Q: The target is a FAS1-like dehydratase domain-containing protein from Pseudonocardiaceae, possibly just one domain: MSYSFPLEPGKVREFAVATQVGHGRSAEVGTVIPPTFLAARVFWKPADQPAVIGDRMDRTRVLHAGEEFRFHGRVPAAGEVLTVTERLGDEWRKEGRRGGGLHFMTVVTEFRDADGVLVAEAISTAVETERAAEEGAR

The starting design is an 85-residue minibinder: DLVYRAIDPDDDILEEQRKLIEALRKAKTLEEKIKAVKEFMERMRKRGYRASPVEYDESGNFLLPLIPLDKKDKLAAFVVTVSSR

This is the structural model for those sequences.
């Protein structure tokens, strides 16, 4: 499943001002986006597209543990429309300090330009945590 | 290739997120969710982050750019809340 993510110049400008990147910089069509602007994809994902993690994690115990952006050859610019897709990445577990397990998964979000070229990826790390219970007898 | 890491997790950031998620679960209206997010941003400000204005849509998705005051070239965290998605 995919969706369109237009890199709207006005939103790019608002984001750049809010993050204080390039103060006084024009966000006209053709202006390279701030790299973290890809996070704004959240406002374009259709409500009827499920999260790729699905029921693999309990949503009430999931935290955002990491976000990394990779750009391949260029950084896209305001005025482009990217096609966004999501897939599962890595999965691993660690022992938490409070004795509960930590369950990690990554989601890889792929951004393609109008020619279908992969121009960027976002690698989001989710961690499912347990409450501070040490019992293990549940 | 250019790699940009926007969030580096630590125990304090994860604990603040836990508090936010709990407050969002209890919130019944968008206004209550906005209040919870603003309180989260204030707690992050006290932890040394420059907190931007809260960005959200009618579905309760939030975009929260946070910049560590002592790491001027890196955004520390984005918090996205999907209330019905």
């Amino acid at each position: 499943m995919s969706y369109s993510f237009p890199l709207e110049p006005g939103k790019v400008r608002e984001f750049a001002v809010a993050t204080q990147v390039g103060h006084g910089r024009s966000a006209e069509v053709g202006t390279v986006i701030p790299p973290t602007f890809l996070a704004a994809r959240v406002f374009w994902k259709p409500a009827d597209q499920p999260a790729v993690i699905g029921d693999r994690m309990d949503r009430t115990r999931v935290l955002h543990a990491g976000e990394e952006f990779r750009f391949h050859g260029r950084v896209p610019a305001a005025g482009e429309v990217l096609t966004v897709t999501e897939r599962l990445g890595d999965e691993w577990r660690k022992e938490g300090r409070r004795g509960g397990g930590l369950h990690f998964m990554t989601v890889v979000t792929e951004f393609r330009d109008a020619d279908g070229v992969l121009v960027a990826e976002a690698i989001s790390t989710a961690v499912e945590t347990e409450r501070a219970a040490e019992e293990g007898a549940r | 290739d250019l790699v940009y890491r926007a969030i580096d997790p630590d125990d304090d950031i994860l604990e603040e997120q836990r508090k936010l998620i709990e407050a969002l679960r209890k919130a019944k209206t968008l206004e209550e969710k906005i209040k919870a997010v603003k309180e989260f941003m204030e707690r992050m400000r006290k932890r040394g982050y420059r907190a931007s204005p809260v960005e959200y849509d009618e579905s309760g998705n939030f975009l929260l750019p946070l910049i560590p005051l002592d790491k001027k070239d890196k955004l520390a965290a984005f918090v996205v809340t999907v209330s019905s998605r």

How does it sit?

A: The structures and binding effects are all computed, so they may be mistaken. The binder's first strand and following loop pair with the target's strand from Glu67 to Phe71. Its first helix lies against target Leu63 and His64, while its sheet covers a helical patch including target Phe15, Thr19, Ala39 and Phe43. This design is the parent until a variant improves on it.

Q: What happens to binding with aspartate 1 to asparagine, glutamine 17 to aspartate and tyrosine 56 to histidine?

A: It is predicted to drop sharply. In the parent, Asp1 hydrogen-bonds to target His72, Gln17 to the backbone of target His64, and Tyr56 grazes target Phe43. Aspartate is shorter than glutamine and lacks its hydrogen-bond donor, but the variant has no reliable pose to check that against.

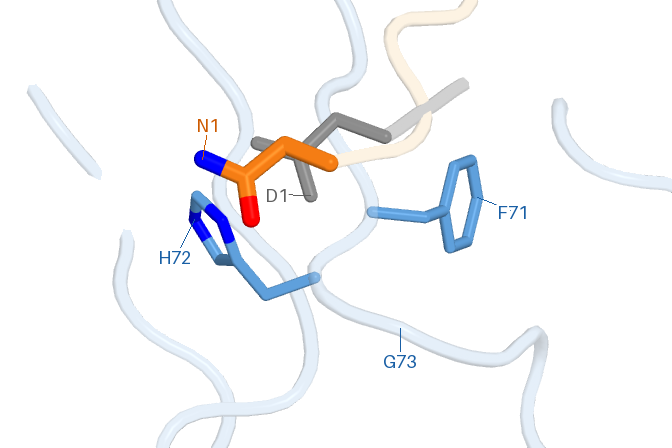
Aspartate 1 to asparagine near target Phe71, His72 and Gly73, with the old side chain gray, the new orange and the target's residues blue. Only one of the repeated predictions is pictured each time, with dashes for its possible hydrogen bonds; the text counts only contacts that most of the models share.

Q: Verdict on leucine 75 to glutamate, valine 80 to glycine and valine 82 to leucine?

A: Detrimental, as modelled. Glu75 gives up leucine's packing on target Thr19 and Thr36, and Gly80 loses valine's on target Val42. Leu82 only brushes target Val62 to His64, probably too little compensation.

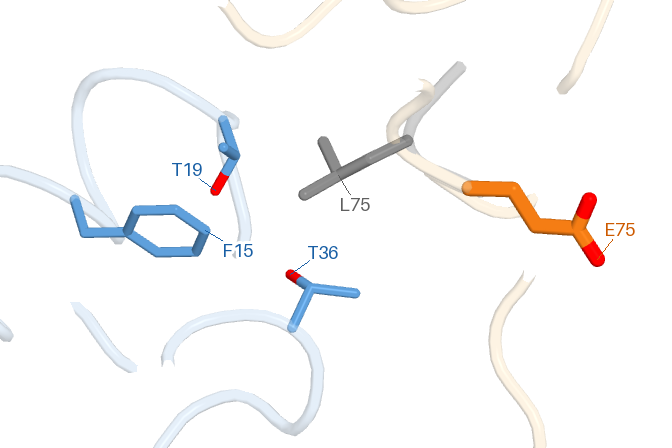
Leucine 75 to glutamate, with target Phe15, Thr19 and Thr36.

Q: How does aspartate 1 to phenylalanine, with arginine 50 to histidine and leucine 63 to valine, compare with the parent?

A: Its predicted affinity falls far short, and its placement is uncertain. The parent's Asp1 and Arg50 hydrogen-bond to target His72 and Gln20, while binder Leu63 nestles among target Phe15, Ala39, Ala40 and Phe43. Valine may be too short for that patch.

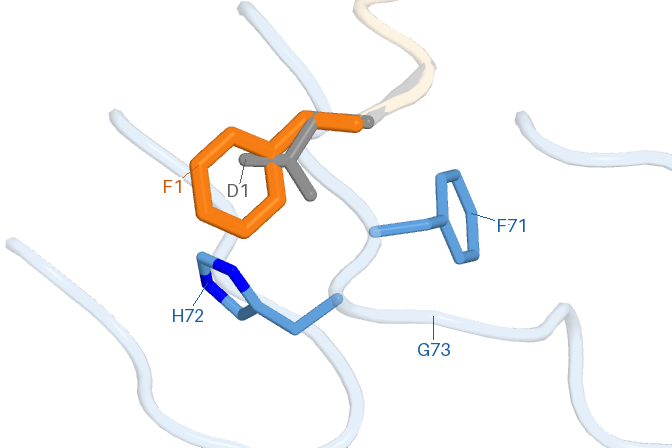
Aspartate 1 to phenylalanine, with target Phe71, His72 and Gly73.

Q: Is valine 3 to aspartate with glutamine 17 to serine a downgrade?

A: Yes, a large predicted one, with no dependable pose. Val3 rests on target Glu68 and Arg70. Aspartate suits strands poorly and could repel that glutamate, while serine may not reach target His64.

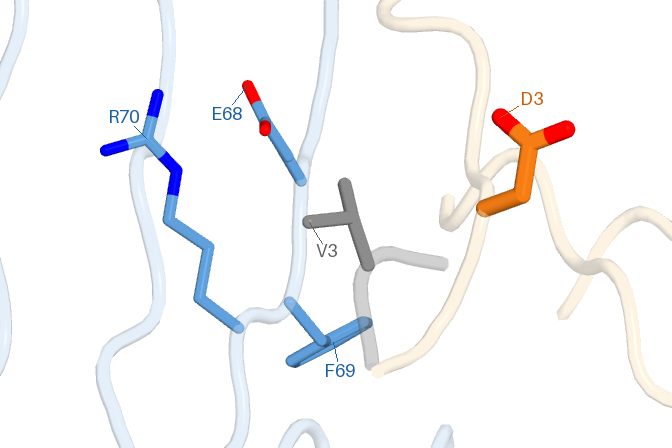
Valine 3 to aspartate, with target Glu68, Phe69 and Arg70.

Q: Will proline 65 to lysine and phenylalanine 78 to arginine make the binder engage more strongly?

A: No, far less strongly in the prediction, which finds no convincing placement. Pro65 touches target Phe15 and Thr19, and Phe78 touches target Thr36 and Ala39. Burying two positive charges on this largely nonpolar surface is probably costly.

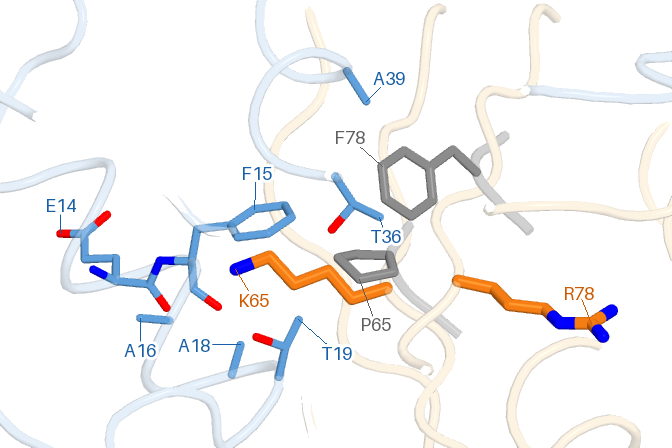
Proline 65 to lysine and phenylalanine 78 to arginine, with target Phe15, Thr19, Thr36 and Ala39.

Q: What do arginine 18 to glutamine, phenylalanine 78 to isoleucine and arginine 85 to asparagine do to binding?

A: It is expected to weaken. Gln18 still meets target Leu63 but loses the hydrogen bond to target Thr129. The smaller Ile78 keeps only target Ala39, and Asn85 leaves target Ala47. New packing of binder Arg5 on target Glu68 apparently cannot offset this.

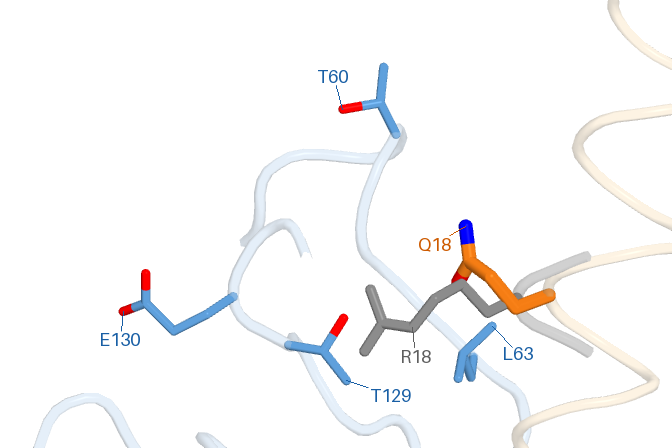
Arginine 18 to glutamine, with target Thr60, Leu63 and Thr129.

Q: Verdict on leucine 2 to tyrosine, aspartate 57 to glutamate and leucine 75 to tryptophan?

A: Strongly detrimental by prediction. Leu2 pairs with target Phe71, Asp57 lies against target Phe43, and Leu75 against target Thr19 and Thr36. All three grow, so crowding is possible, but without a trustworthy pose none can be singled out.

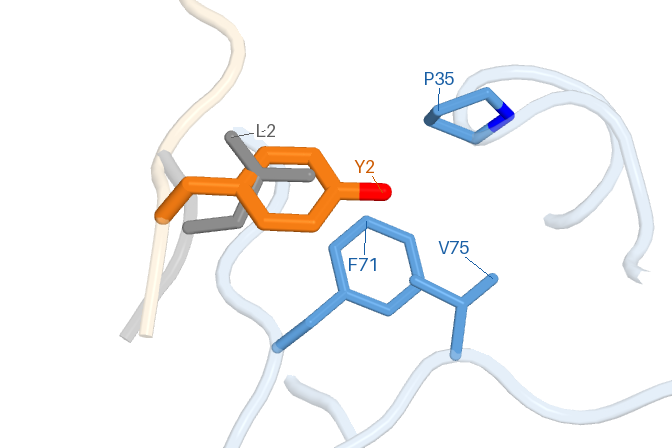
Leucine 2 to tyrosine, with target Pro35, Phe71 and Val75.

Q: How does arginine 18 to phenylalanine, with leucine 75 to valine and arginine 85 to histidine, compare?

A: It falls short of the parent in predicted affinity, and its pose is unresolved. Phenylalanine cannot make Arg18's hydrogen bond to target Thr129, and shorter side chains at 75 and 85 may miss target Thr19 and Ala47.

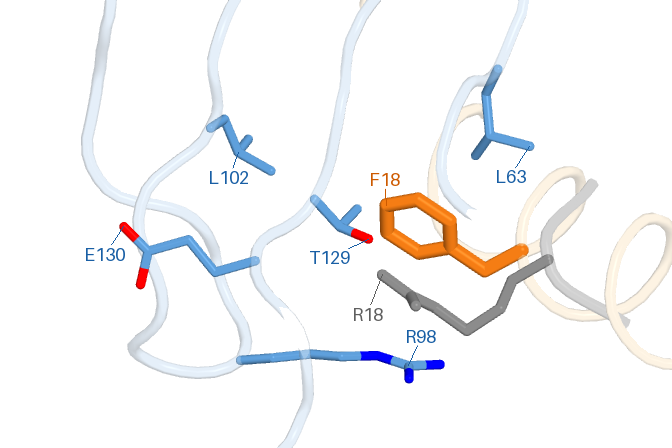
Arginine 18 to phenylalanine, with target Leu63, Arg98 and Thr129.

Q: Are asparagine 61 to valine, phenylalanine 62 to leucine and phenylalanine 78 to glutamate a step down?

A: Yes, a steep one as computed, leaving no credible pose. Asn61 sits on target Val42 and Phe43, which Phe62 only skims. Glu78 puts a charge where a ring covered target Ala39, a plausible penalty.

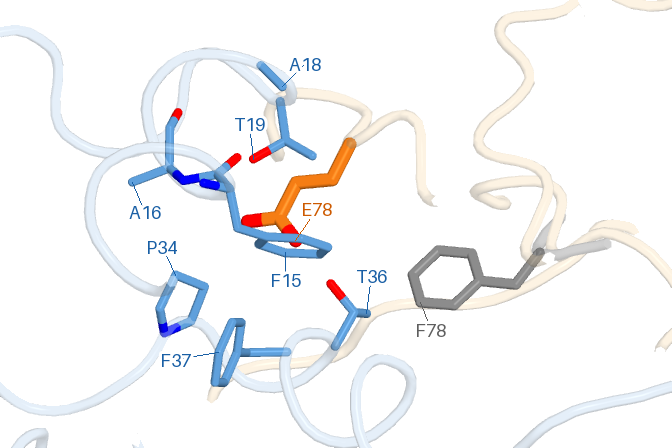
Phenylalanine 78 to glutamate, laid onto the parent's pose, with target Phe15, Thr19 and Thr36.

Q: Will leucine 2 to arginine, glutamine 17 to arginine and arginine 50 to leucine strengthen binding?

A: No, it is predicted to be much weaker, with no settled placement. Leucine cannot supply Arg50's hydrogen bond to target Gln20, and the new arginines may fit poorly against target Phe71 and His64.

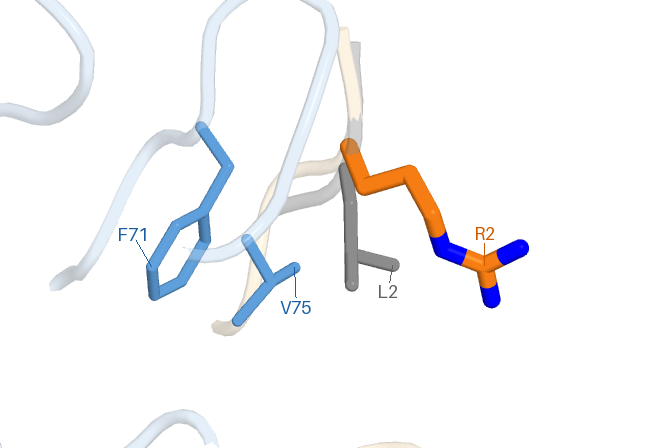
Leucine 2 to arginine, with target Phe71 and Val75.

Q: What happens with leucine 14 to asparagine and leucine 75 to asparagine?

A: Predicted binding goes down, and the pose becomes uncertain. The leucines cover target Leu63 and target Thr19 and Thr36, respectively. Polar amides probably replace that greasy packing poorly.

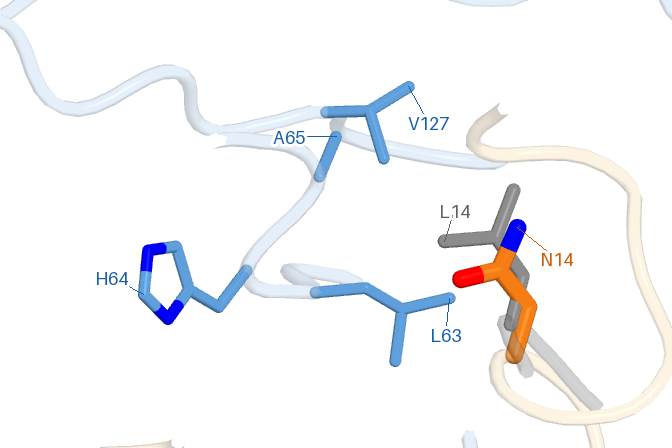
Leucine 14 to asparagine, with target Leu63, His64, Ala65 and Val127.

Q: Verdict on leucine 14 to histidine and arginine 85 to tyrosine?

A: Detrimental in the model. His14 keeps target Leu63 and adds target Ala65, but binder Arg18 loses its bond to target Thr129. Tyr85 trades target Ala47 for glancing contact with target Arg59 and Val62. The losses seem to outweigh the gain.

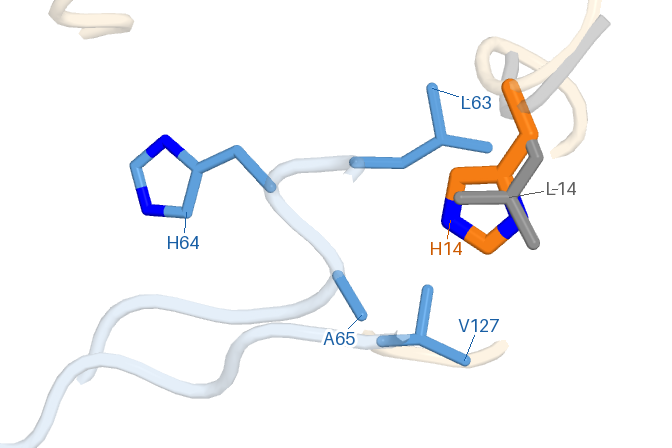
Leucine 14 to histidine, with target Leu63, His64, Ala65 and Val127.

Q: How do alanine 6 to tryptophan and arginine 85 to isoleucine measure up?

A: Below the parent in predicted affinity. Trp6 keeps the backbone bond to target Glu67 but packs there instead of on target Phe69, perhaps because of its bulk. Binder Ile7 loses target Gly66 and Glu67, and Ile85 makes no lasting contact.

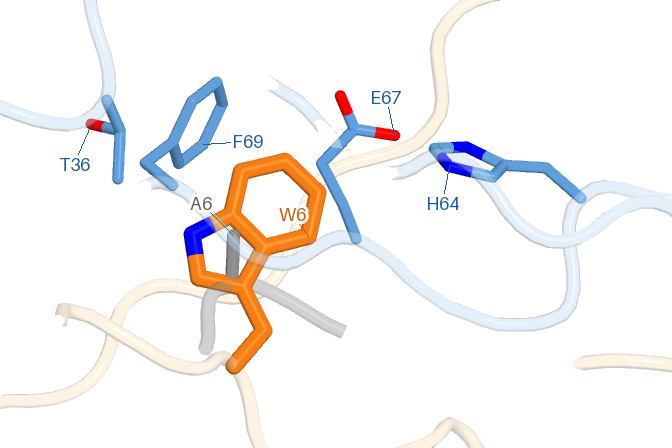
Alanine 6 to tryptophan, with target Thr36, His64, Glu67 and Phe69.

Q: Are leucine 2 to tyrosine, alanine 6 to proline and tyrosine 56 to aspartate a downgrade?

A: No, a large predicted upgrade, and the new parent. Tyr2 keeps the pairing with target Phe71 and reaches target Pro35. Pro6 cannot donate alanine's backbone hydrogen bond, but packs on target Glu67 and Phe69 and may stiffen the loop. Asp56 forms a salt bridge with target Lys11 and leans on target Phe43.

Elsewhere, binder Val54 gains target Phe15 and Phe43, and Arg50 bonds to the backbone of target Ala18. Ile7 loses its contacts again, so they appear dispensable. No single substitution can claim the gain, though Tyr2's presence suggests its companions caused the trouble in round seven.

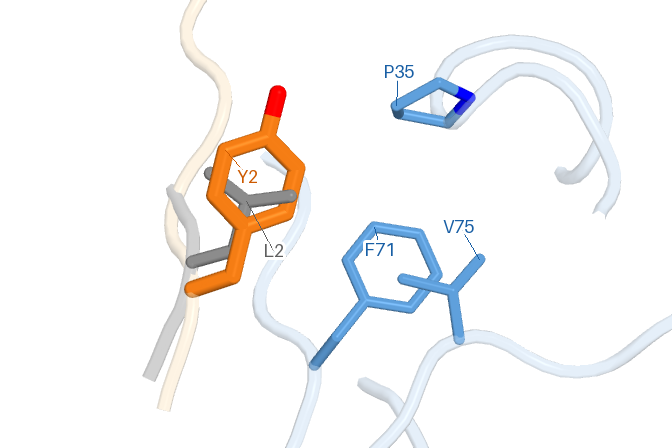
Leucine 2 to tyrosine, with target Pro35, Phe71 and Val75.

Q: Will tyrosine 4 to glycine and glutamate 55 to aspartate tighten binding?

A: No, it is expected to loosen greatly, with no reliable pose. Tyr4 covers target Pro35 and Thr36 and pairs with target Phe69. Glycine removes the ring and may destabilize the strand. Glu55 bonds to target Lys11 through its backbone, which aspartate could in principle preserve.

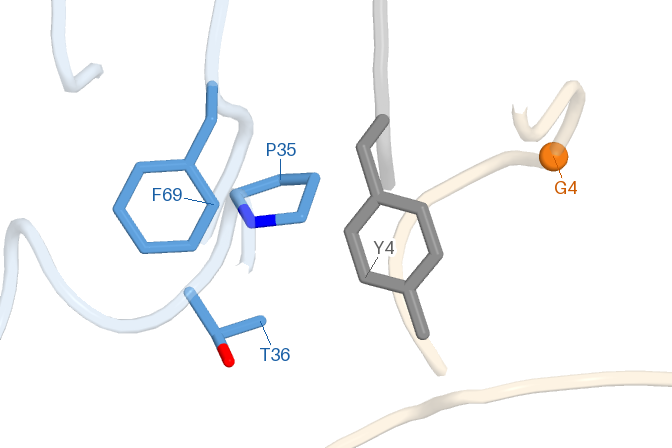
Tyrosine 4 to glycine, laid onto the parent's pose, with target Pro35, Thr36 and Phe69.

Q: What happens with leucine 14 to tyrosine and leucine 75 to methionine?

A: Predicted binding falls steeply. Tyr14 adds target Ala65 and Val127, and Met75 moves from target Val21, leucine's partner in this parent, to target Phe15, Thr36 and Ala39. However, the pose shifts and binder Asp11 loses its salt bridge to target Arg97, so the added packing may cost overall fit.

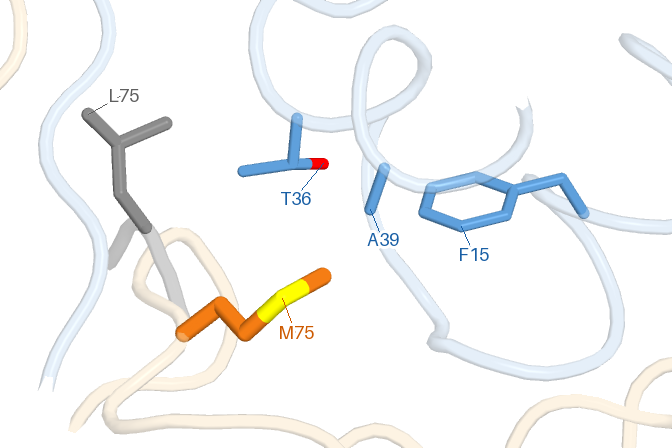
Leucine 75 to methionine, with the old binder laid onto the new pose, beside target Phe15, Thr36 and Ala39.

Q: Verdict on arginine 5 to lysine and isoleucine 21 to lysine?

A: Beneficial as predicted, and both are carried forward. Lys5 trades a salt bridge with target Glu68 for packing there and a hydrogen bond to target Glu67's backbone. Ile21 scarcely reached target Val62 and Leu63, whereas Lys21 bonds to the backbone of target Arg59 and Val62. Binder Val54 gains target Glu14, while Asp56 loses its salt bridge. Lysine's long, flexible reach probably suits these backbone carbonyls.

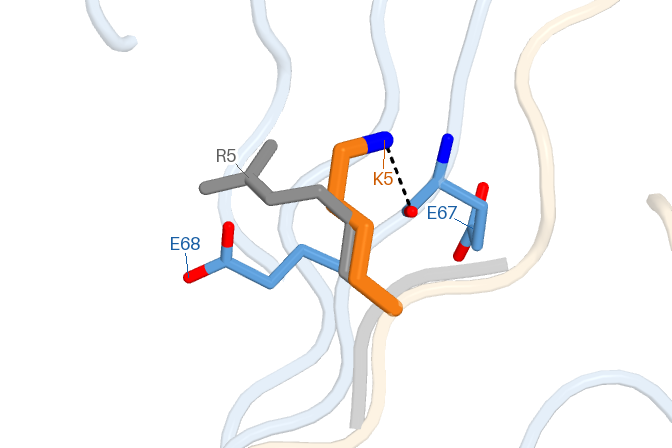
Arginine 5 to lysine, with target Glu67 and Glu68.

Q: How does leucine 14 to phenylalanine with leucine 75 to valine compare?

A: Far below the parent in modelled affinity. Position 75 now has no stable contact with either side chain. Phe14 adds target Val127, but binder Lys5, Asp11 and Arg18 lose their contacts with target Glu68, Arg97 and Leu63, respectively. The ring may wedge the helix away.

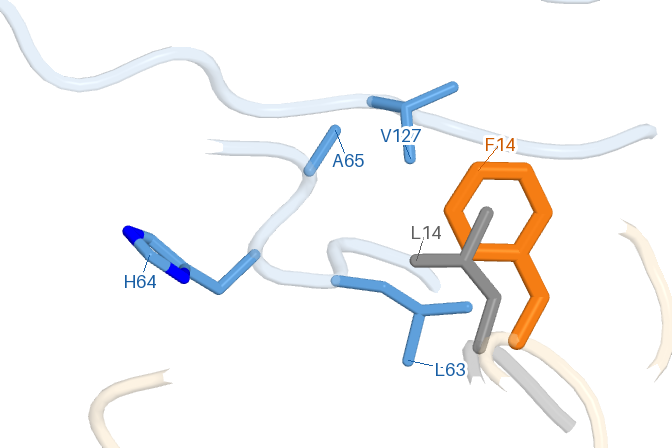
Leucine 14 to phenylalanine, with target Leu63, His64, Ala65 and Val127.

Q: Are arginine 18 to leucine, valine 54 to arginine and lysine 74 to arginine a downgrade?

A: Yes, a severe predicted one, without a dependable pose. Arg18 rests on target Leu63, and Lys74 has no regular partner. Val54 fits against target Glu14, Phe15 and Phe43, where arginine may be too large and polar.

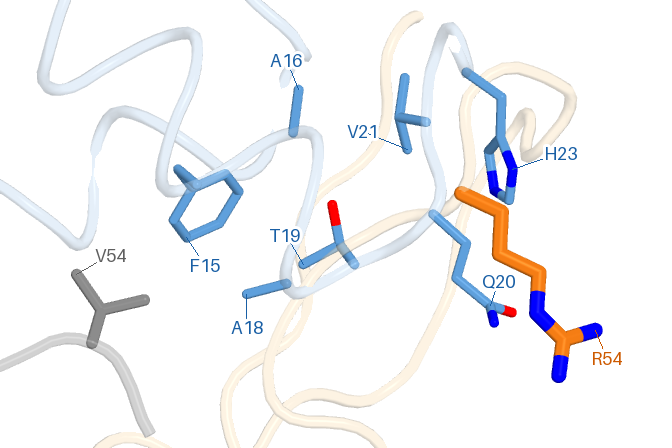
Valine 54 to arginine, laid onto the parent's pose, with target Phe15, Ala18 and Thr19.

Q: Which design comes out best?

A: The one from round seventeen, with Tyr2, Lys5, Pro6, Lys21 and Asp56. It is predicted to bind far better than the start, through a confidently modelled interface: DYVYKPIDPDDDILEEQRKLKEALRKAKTLEEKIKAVKEFMERMRKRGYRASPVEDDESGNFLLPLIPLDKKDKLAAFVVTVSSR

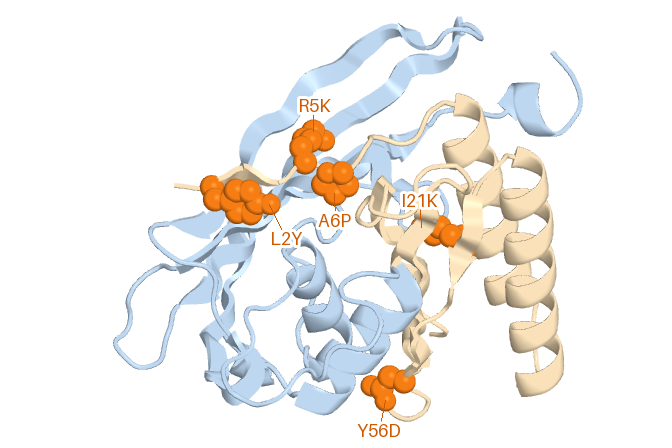
The final complex, target pale blue and binder pale orange, with side chains that differ from the start as orange spheres.

Q: What does this target want from a binder?

A: The predictions favor strand pairing with target Phe69 and Phe71, tyrosines at binder positions 2 and 4 over target Pro35, and a compact proline at 6. They favor moderately sized nonpolar residues, binder Val54 and Leu63, against target Phe15 and Phe43, and Leu14 against target Leu63. Around these, binder Lys5, Gln17, Lys21 and Arg50 donate hydrogen bonds to the target's backbone, and Asp11 pairs with target Arg97.

They disfavor charges at binder positions 54, 65 and 78, rings or asparagine at 14, replacing Gln17, and stripping the side chain from 4. Because substitutions always come in groups, each of these preferences is an inference.